Designing a nanobody against an archaeal RelE/StbE family toxin

The target is an addiction module toxin of the RelE/StbE family, from an uncultured archaeon.

Target sequence: MEYQIIWSIKAADQMRSFDRSVAKRIHEKVDQLYQNPERFVEKLVRYPYYRLRVGDYRVILDIKHESVRILILKVGHRSKIYER

Starting nanobody (numbered sequentially, not by an antibody scheme): EVQLVESGGGLVQAGGSLRLFCAASGFTIDGQTMAWLRQAPGKRREWVALIIADVYELYADSVKDRFTISRDNAKNTVSLQMNSLKPEDTAIYFCARGGSSSASLWGQGTQVTVSS

Co-folded model of the target and the binder:
Amino acid sequence: MEYQIIWSIKAADQMRSFDRSVAKRIHEKVDQLYQNPERFVEKLVRYPYYRLRVGDYRVILDIKHESVRILILKVGHRSKIYER
Amino acid sequence: EVQLVESGGGLVQAGGSLRLFCAASGFTIDGQTMAWLRQAPGKRREWVALIIADVYELYADSVKDRFTISRDNAKNTVSLQMNSLKPEDTAIYFCARGGSSSASLWGQGTQVTVSS
Repeated sequence: MEYQIIWSIKAADQMRSFDRSVAKRIHEKVDQLYQNPERFVEKLVRYPYYRLRVGDYRVILDIKHESVRILILKVGHRSKIYER
Repeated sequence: EVQLVESGGGLVQAGGSLRLFCAASGFTIDGQTMAWLRQAPGKRREWVALIIADVYELYADSVKDRFTISRDNAKNTVSLQMNSLKPEDTAIYFCARGGSSSASLWGQGTQVTVSS
């Protein structure tokens, strides 16, 4: 089962704030979720979303099993990812 | 029918420039990650450039600062401007939907040959 990875505009814009090497690493880890995403993500306790860890960075995502899509909602440093 | 058609390839001298085009039909590229990949003779296919959603561009280290990916959602096209070309850029270039690992839906590709 291969998931389609869909980036929100917000998450894609957030990538601009990172050094290129960090952004490349985040992209590579996110894109690998197209197969077996459950092996790599953690379900958030109080929200219906998942988290992917990439070094000091976090990716917040939603897995739509019925449409076989992963929605990348936001990305940021672990110290800031839960801010508005 | 979902289709990607690459064009613009050719023979060019080292140091020269070339612009590739990709026309998509059967789906809209708007909001999707689109990529350019290439395959040199005897080598594995490698990603070269990608554009995430409408706004974020990412390049392989080997082409950074020389290649520029862009999209035209109104024409449903993606393009790749290639400057300062080197013989090692010689490859068949493919347009794809998806990212560095997930890319799918290739056309036949367009040959780029860079002579010394």

All structures and binding effects described here are computed, not measured.

1. Problem: Does V55M/S101Y weaken or strengthen binding to the target? Solution: Neither; predicted binding is about steady. In CDR2, M55 keeps valine's contact with target A12 and adds D13, but loses a backbone hydrogen bond to R16. In CDR3, Y101 retains the backbone bond to target D31 and lies against E28, D31 and Q32. The extra contact brings no net benefit, so the starting design remains the running best.

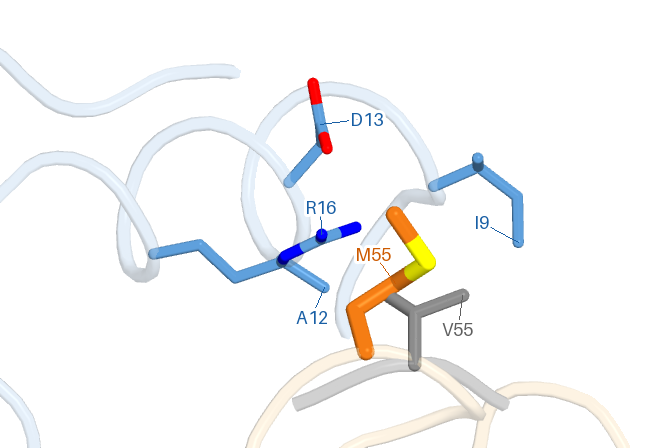
V55M near target I9, A12, D13 and R16, with the old side chain gray, the new one orange and target residues blue. Only one of the repeated predictions is pictured each time, with dashes for its possible hydrogen bonds; the description keeps to bonds found in a majority of the models.

2. Problem: Does S101G make this nanobody a weaker binder? Solution: Yes, it is predicted to be weaker. Binder S101 makes a backbone hydrogen bond to target D31, whereas the glycine candidate has no reliable pose. Glycine could make the same bond, so added loop flexibility may be the cost. Serine stays.

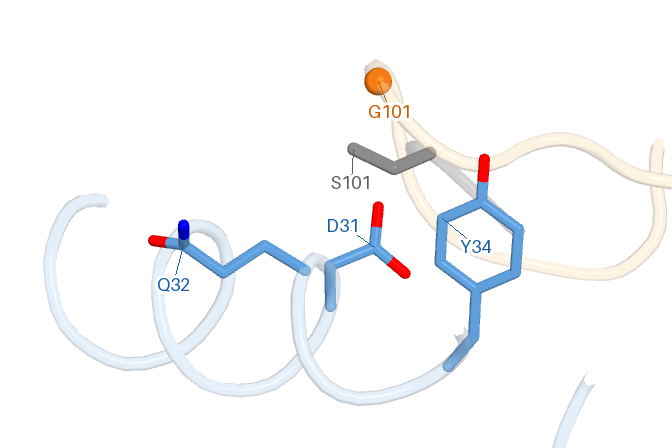
S101G near target D31, Q32 and Y34.

3. Problem: Could T33A cost the binder some of its grip? Solution: No, the modelled grip tightens. Both residues at this CDR1 position only graze target W7, but the surroundings rearrange. Binder G31 gains a backbone-to-backbone hydrogen bond with target W7, and G99 replaces S100 in bonding to target H27. Binder L58 leaves target H27 for R20, which binder K64 releases. The smaller side chain may let the loops settle differently. This candidate becomes the running best.

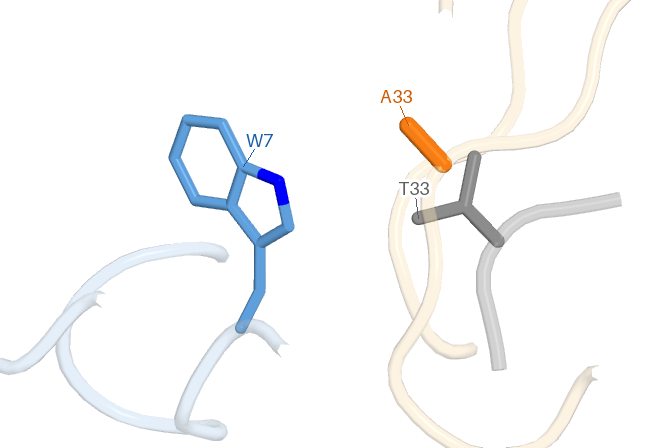
T33A beside target W7.

4. Problem: Is G98F expected to weaken or strengthen binding? Solution: It weakens binding sharply. G98 in CDR3 just brushes target D31, and with phenylalanine no dependable pose emerges. The ring may not fit, or the loop may need a backbone shape that favors glycine. The substitution is dropped.

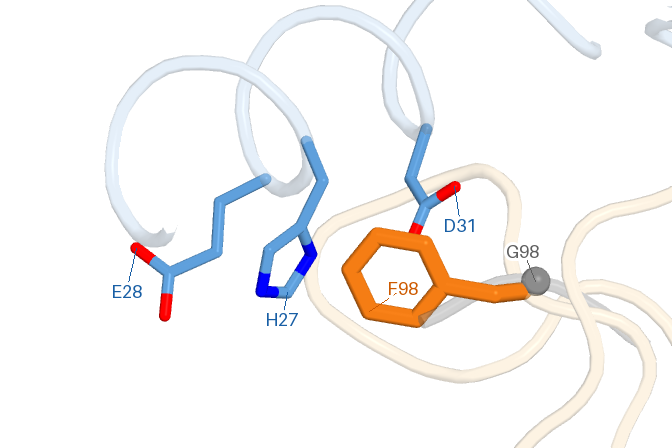
G98F laid onto the earlier pose, near target H27, E28 and D31.

5. Problem: Does R97Q/S104V in CDR3 make a weaker binder? Solution: Yes, far weaker in the prediction. Q97, like arginine, scarcely reaches target Q4. V104 gives up serine's contact with target Y34 and only skims E2. Binder I52 gains contact with target A12, but binder Q32 now rests on target Q4 without its hydrogen bond. Either substitution could be responsible, and neither is kept.

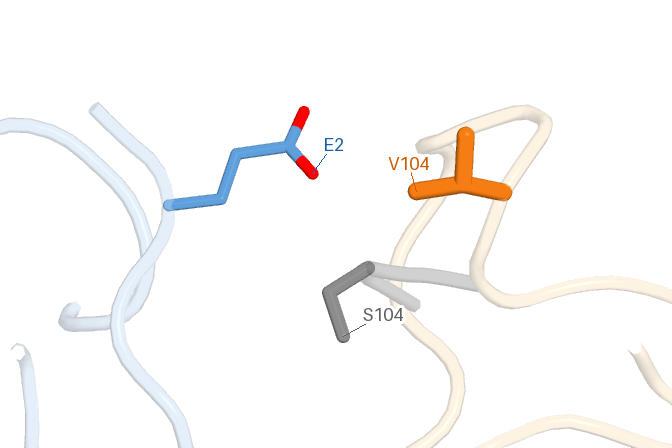
S104V near target E2, with the old binder laid onto the new pose.

6. Problem: Could I52L/S104G loosen the binder's grip? Solution: Yes, the computed grip loosens. In CDR2, L52 still meets target W7 and adds M15, while G104 retains only a trace of contact with target Y34. Framework W47 gains contact with target K24, but hydrogen bonds from binder Q32 to target Q4 and binder G99 to target D31 disappear. These losses plausibly outweigh the new packing, and the running best stands.

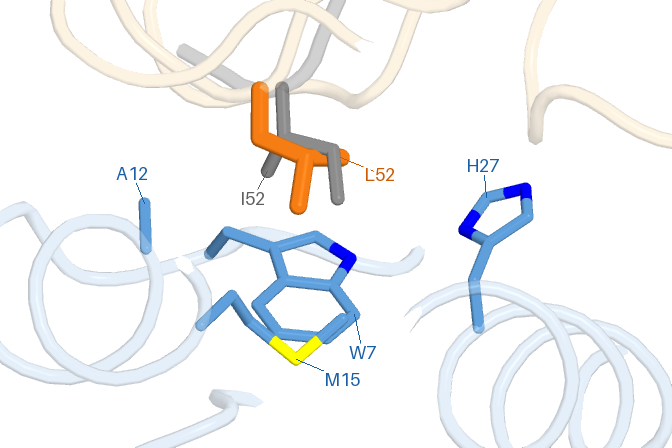
I52L among target W7, A12, M15 and H27.

7. Problem: Does S100R in CDR3 weaken or strengthen binding? Solution: Neither, as modelled. Serine hydrogen-bonds to target D31 through backbone and side chain, while arginine hardly reaches it despite the opposite charge. The pose shifts: binder D30 forms a salt bridge with target R16, and binder Q32 moves from target Q4 to W7. Binder G31 loses its bond to target W7, and L50 leaves target H27. The exchanges appear to cancel, and S100 stays.

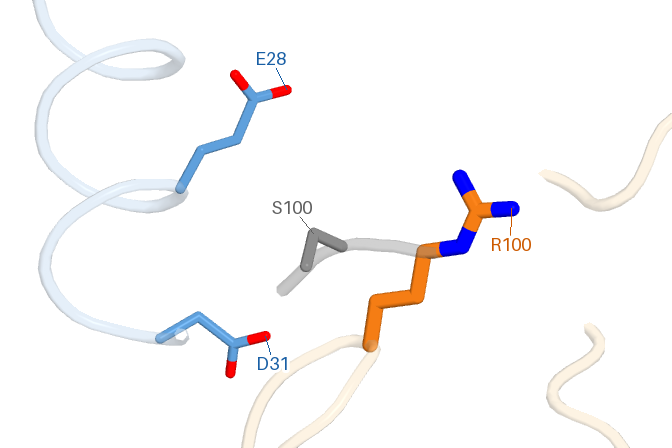
S100R near target E28 and D31.

8. Problem: Does R97Y/G99F make this a weaker binder? Solution: Yes, it is predicted to be much weaker. In the running best, R97 grazes target Q4 and the G99 backbone hydrogen-bonds to target H27 and D31. The candidate cannot be placed with confidence. Two aromatic rings may crowd this closely fitted part of CDR3, and both are discarded.

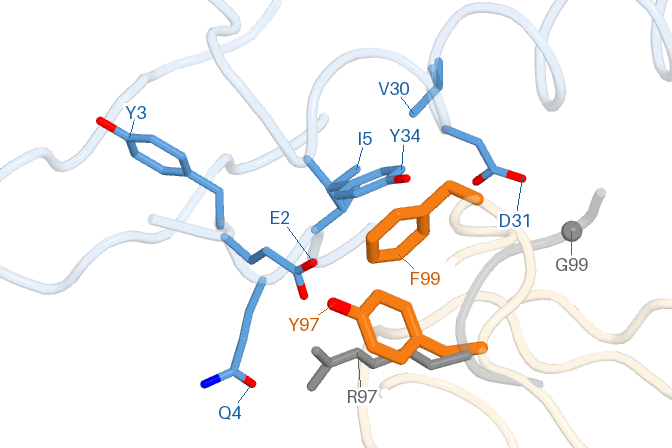
R97Y/G99F laid onto the earlier pose, near target Q4, I5, D31 and Y34.

9. Problem: Could A53L/R97M cost the binder some grip? Solution: Yes, the expected loss is large. A53 in CDR2 lightly touches target I9 and A12, R97 lightly touches target Q4, and the candidate has no trustworthy pose. Such faint contacts explain little. Every candidate replacing R97 has fared badly, hinting at a role in shaping CDR3, but each carries another substitution. The running best is unchanged.

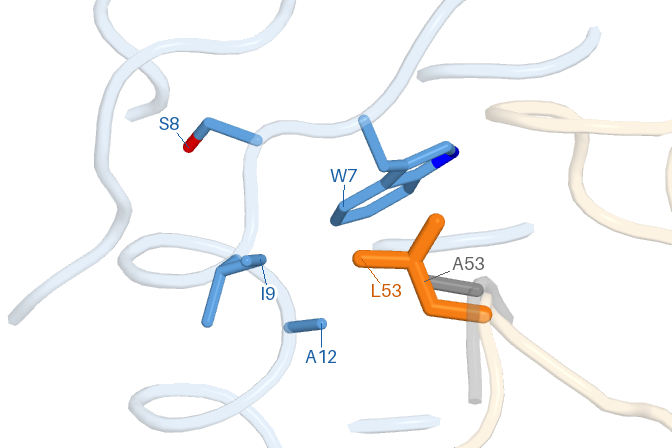
A53L near target W7, S8, I9 and A12.

10. Problem: Does D30E/L58D weaken or strengthen binding? Solution: It strengthens predicted binding. In CDR1, E30 remains at the fringe of target I6, just as aspartate was. In CDR2, L58 merely leans on target R20, whereas D58 forms a salt bridge with it. Binder G99 loses its bond to target H27. The charge pairing is the likelier source of the gain, though it is not tested alone. Both substitutions enter the running best.

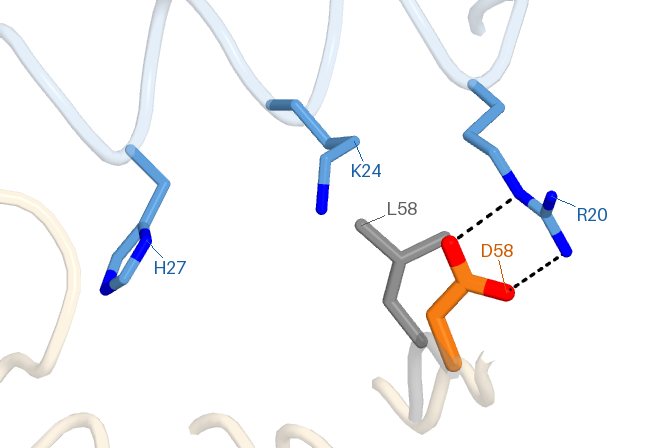
L58D near target R20, K24 and H27.

11. Problem: Does A53L by itself make a weaker binder? Solution: Yes, by the computation. Alanine only brushes target W7, I9 and A12. Leucine presses against W7 and I9, and binder I52 gains contact with target A12. Added hydrophobic contact looks helpful, so the contacts do not explain the loss; the larger residue may strain CDR2. Alanine is retained.

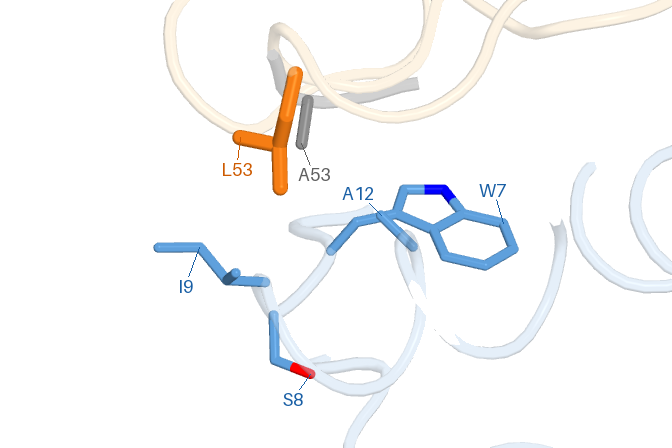
A53L beside target W7, S8, I9 and A12.

12. Problem: Could L50W/Y56D in CDR2 loosen the grip? Solution: Yes, the modelled grip loosens greatly. L50 rests on target H27, and Y56 spreads across target M15, R16 and A23. The candidate finds no convincing pose. Tryptophan may be too bulky, and aspartate cannot cover a partly nonpolar patch as a ring does, even with target R16 nearby. Neither is adopted.

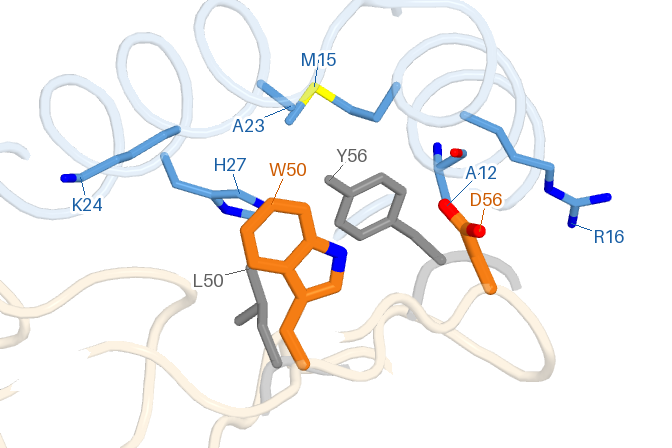
L50W/Y56D near target M15, R16, A23 and H27.

13. Problem: Is I52L/Y56T predicted to weaken or strengthen binding? Solution: It weakens binding severely. The candidate alters I52, which sits against target W7, and shrinks the residue covering target M15, R16 and A23. Its pose is unresolved. Losing the tyrosine ring is a plausible cause, but I52L also appears in an earlier weaker candidate and may contribute. The running best holds.

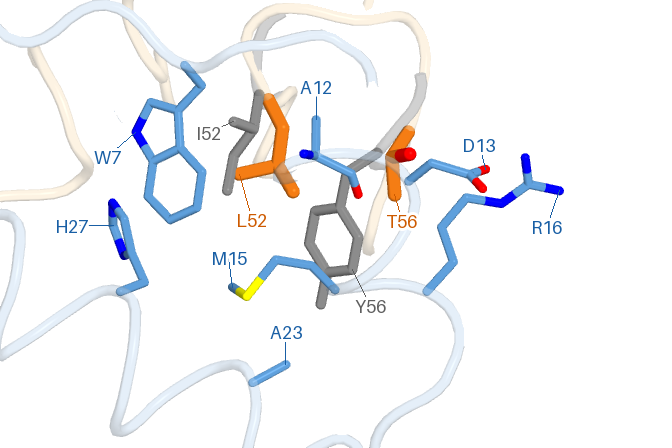
I52L/Y56T laid onto the earlier pose, near target W7, M15, R16 and A23.

14. Problem: Does S101K make this a weaker binder? Solution: Yes, weaker binding is expected. In the running best, S101 no longer has a lasting target contact, and lysine makes none either. Neighboring binder S100 loses its side-chain hydrogen bond to target D31, which suggests an indirect disturbance of the loop. Lysine is set aside.

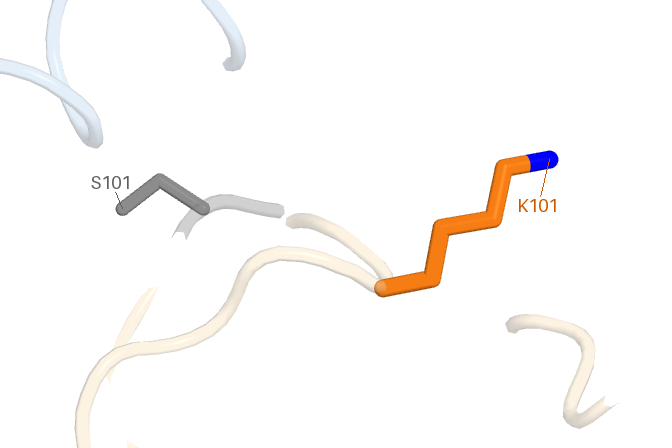
S101K with the old binder laid onto the new pose and no target residue close enough to draw.

15. Problem: Could A33T/G99S cost the binder some grip? Solution: No, the predicted grip tightens. The restored T33 still grazes target W7 and now also D31. G99 has only slight contact with target D31, but S99 hydrogen-bonds to it through both backbone and hydroxyl. Binder S100 gives up its bonds to that aspartate, while S102 settles against it. Since alanine was earlier preferred at position 33, serine is the likelier contributor, though the two may cooperate. Both are carried into the running best.

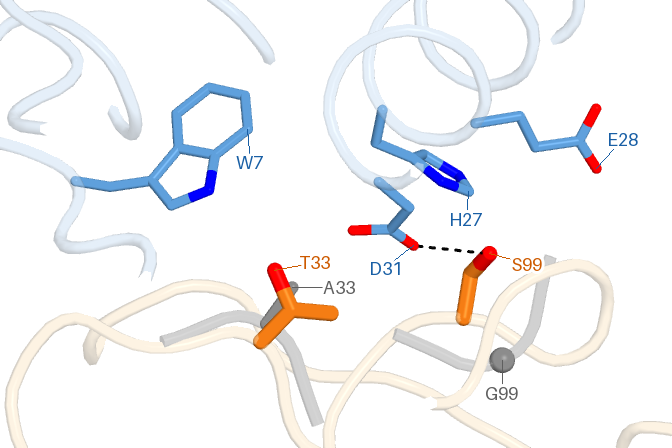
A33T/G99S near target W7, H27, E28 and D31.

16. Problem: Does F27M/S102G weaken or strengthen binding? Solution: It weakens computed binding. In CDR1, methionine loses phenylalanine's faint contact with target Q4. In CDR3, glycine exchanges serine's packing against target D31 for glancing contacts with D31 and Y34. Binder R97 gains contact with target Y34, evidently too little to compensate. Either substitution might loosen its loop, and neither is kept.

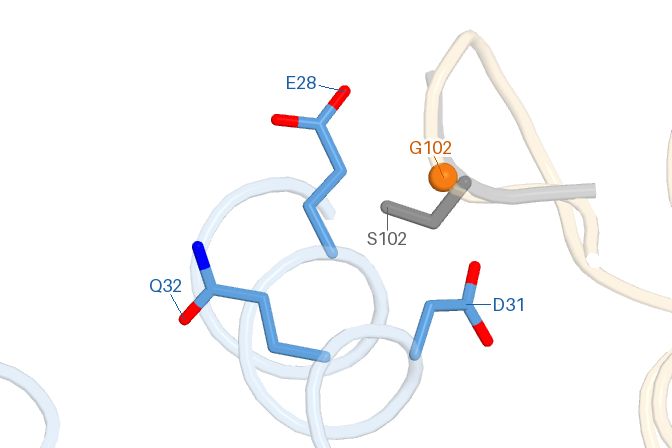
S102G near target E28, D31 and Q32.

17. Problem: Does E30L in CDR1 make a weaker binder? Solution: No, predicted binding is essentially unchanged. Leucine, like glutamate, only skims target I6. The charge here seems to matter little, which supports D58 as the source of the earlier gain. E30 stays.

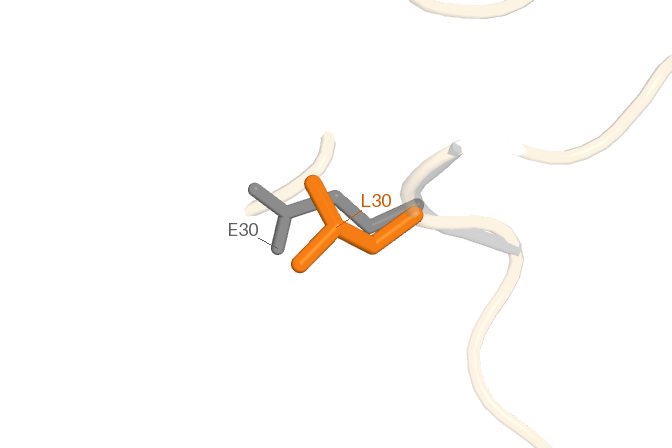
E30L, with no target residue close enough to draw.

The best design overall is candidate 15, which differs from the start by D30E/L58D/G99S. It is predicted to bind far better than the starting nanobody, with a confidently modelled interface.

Final sequence: EVQLVESGGGLVQAGGSLRLFCAASGFTIEGQTMAWLRQAPGKRREWVALIIADVYEDYADSVKDRFTISRDNAKNTVSLQMNSLKPEDTAIYFCARGSSSSASLWGQGTQVTVSS

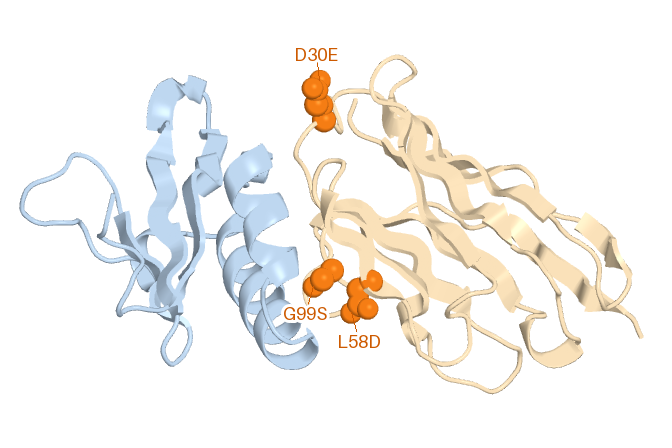
The final complex, with the target pale blue, the binder pale orange and side chains that differ from the start as orange spheres.

What does this target want from a binder? The predictions favor acidic partners for target R20: binder D58 and D61 form salt bridges with it, and the Y59 backbone adds a hydrogen bond. They also favor keeping CDR2's hydrophobic and aromatic face, with L50 and I52 against target H27 and W7, V55 against target I9, A12, D13 and R16, and the Y56 ring over target M15, R16 and A23.

In CDR1, the G31 backbone pairs with target W7 and Q32 hydrogen-bonds to target Q4, while position 30 tolerates acidic or nonpolar residues. In CDR3, small polar side chains are preferred, with S99 hydrogen-bonding to target D31, S102 resting against it and S104 meeting target Y34.

The predictions argue against bulk at binder positions 53 and 98, and against glycine or lysine at 101. Evidence from paired substitutions also cautions against replacing R97 or I52, shrinking Y56, removing the serines at 102 and 104, or putting large rings at 50 or 99. Neither extra contact nor a positive charge near target D31 is enough in itself to improve predicted binding.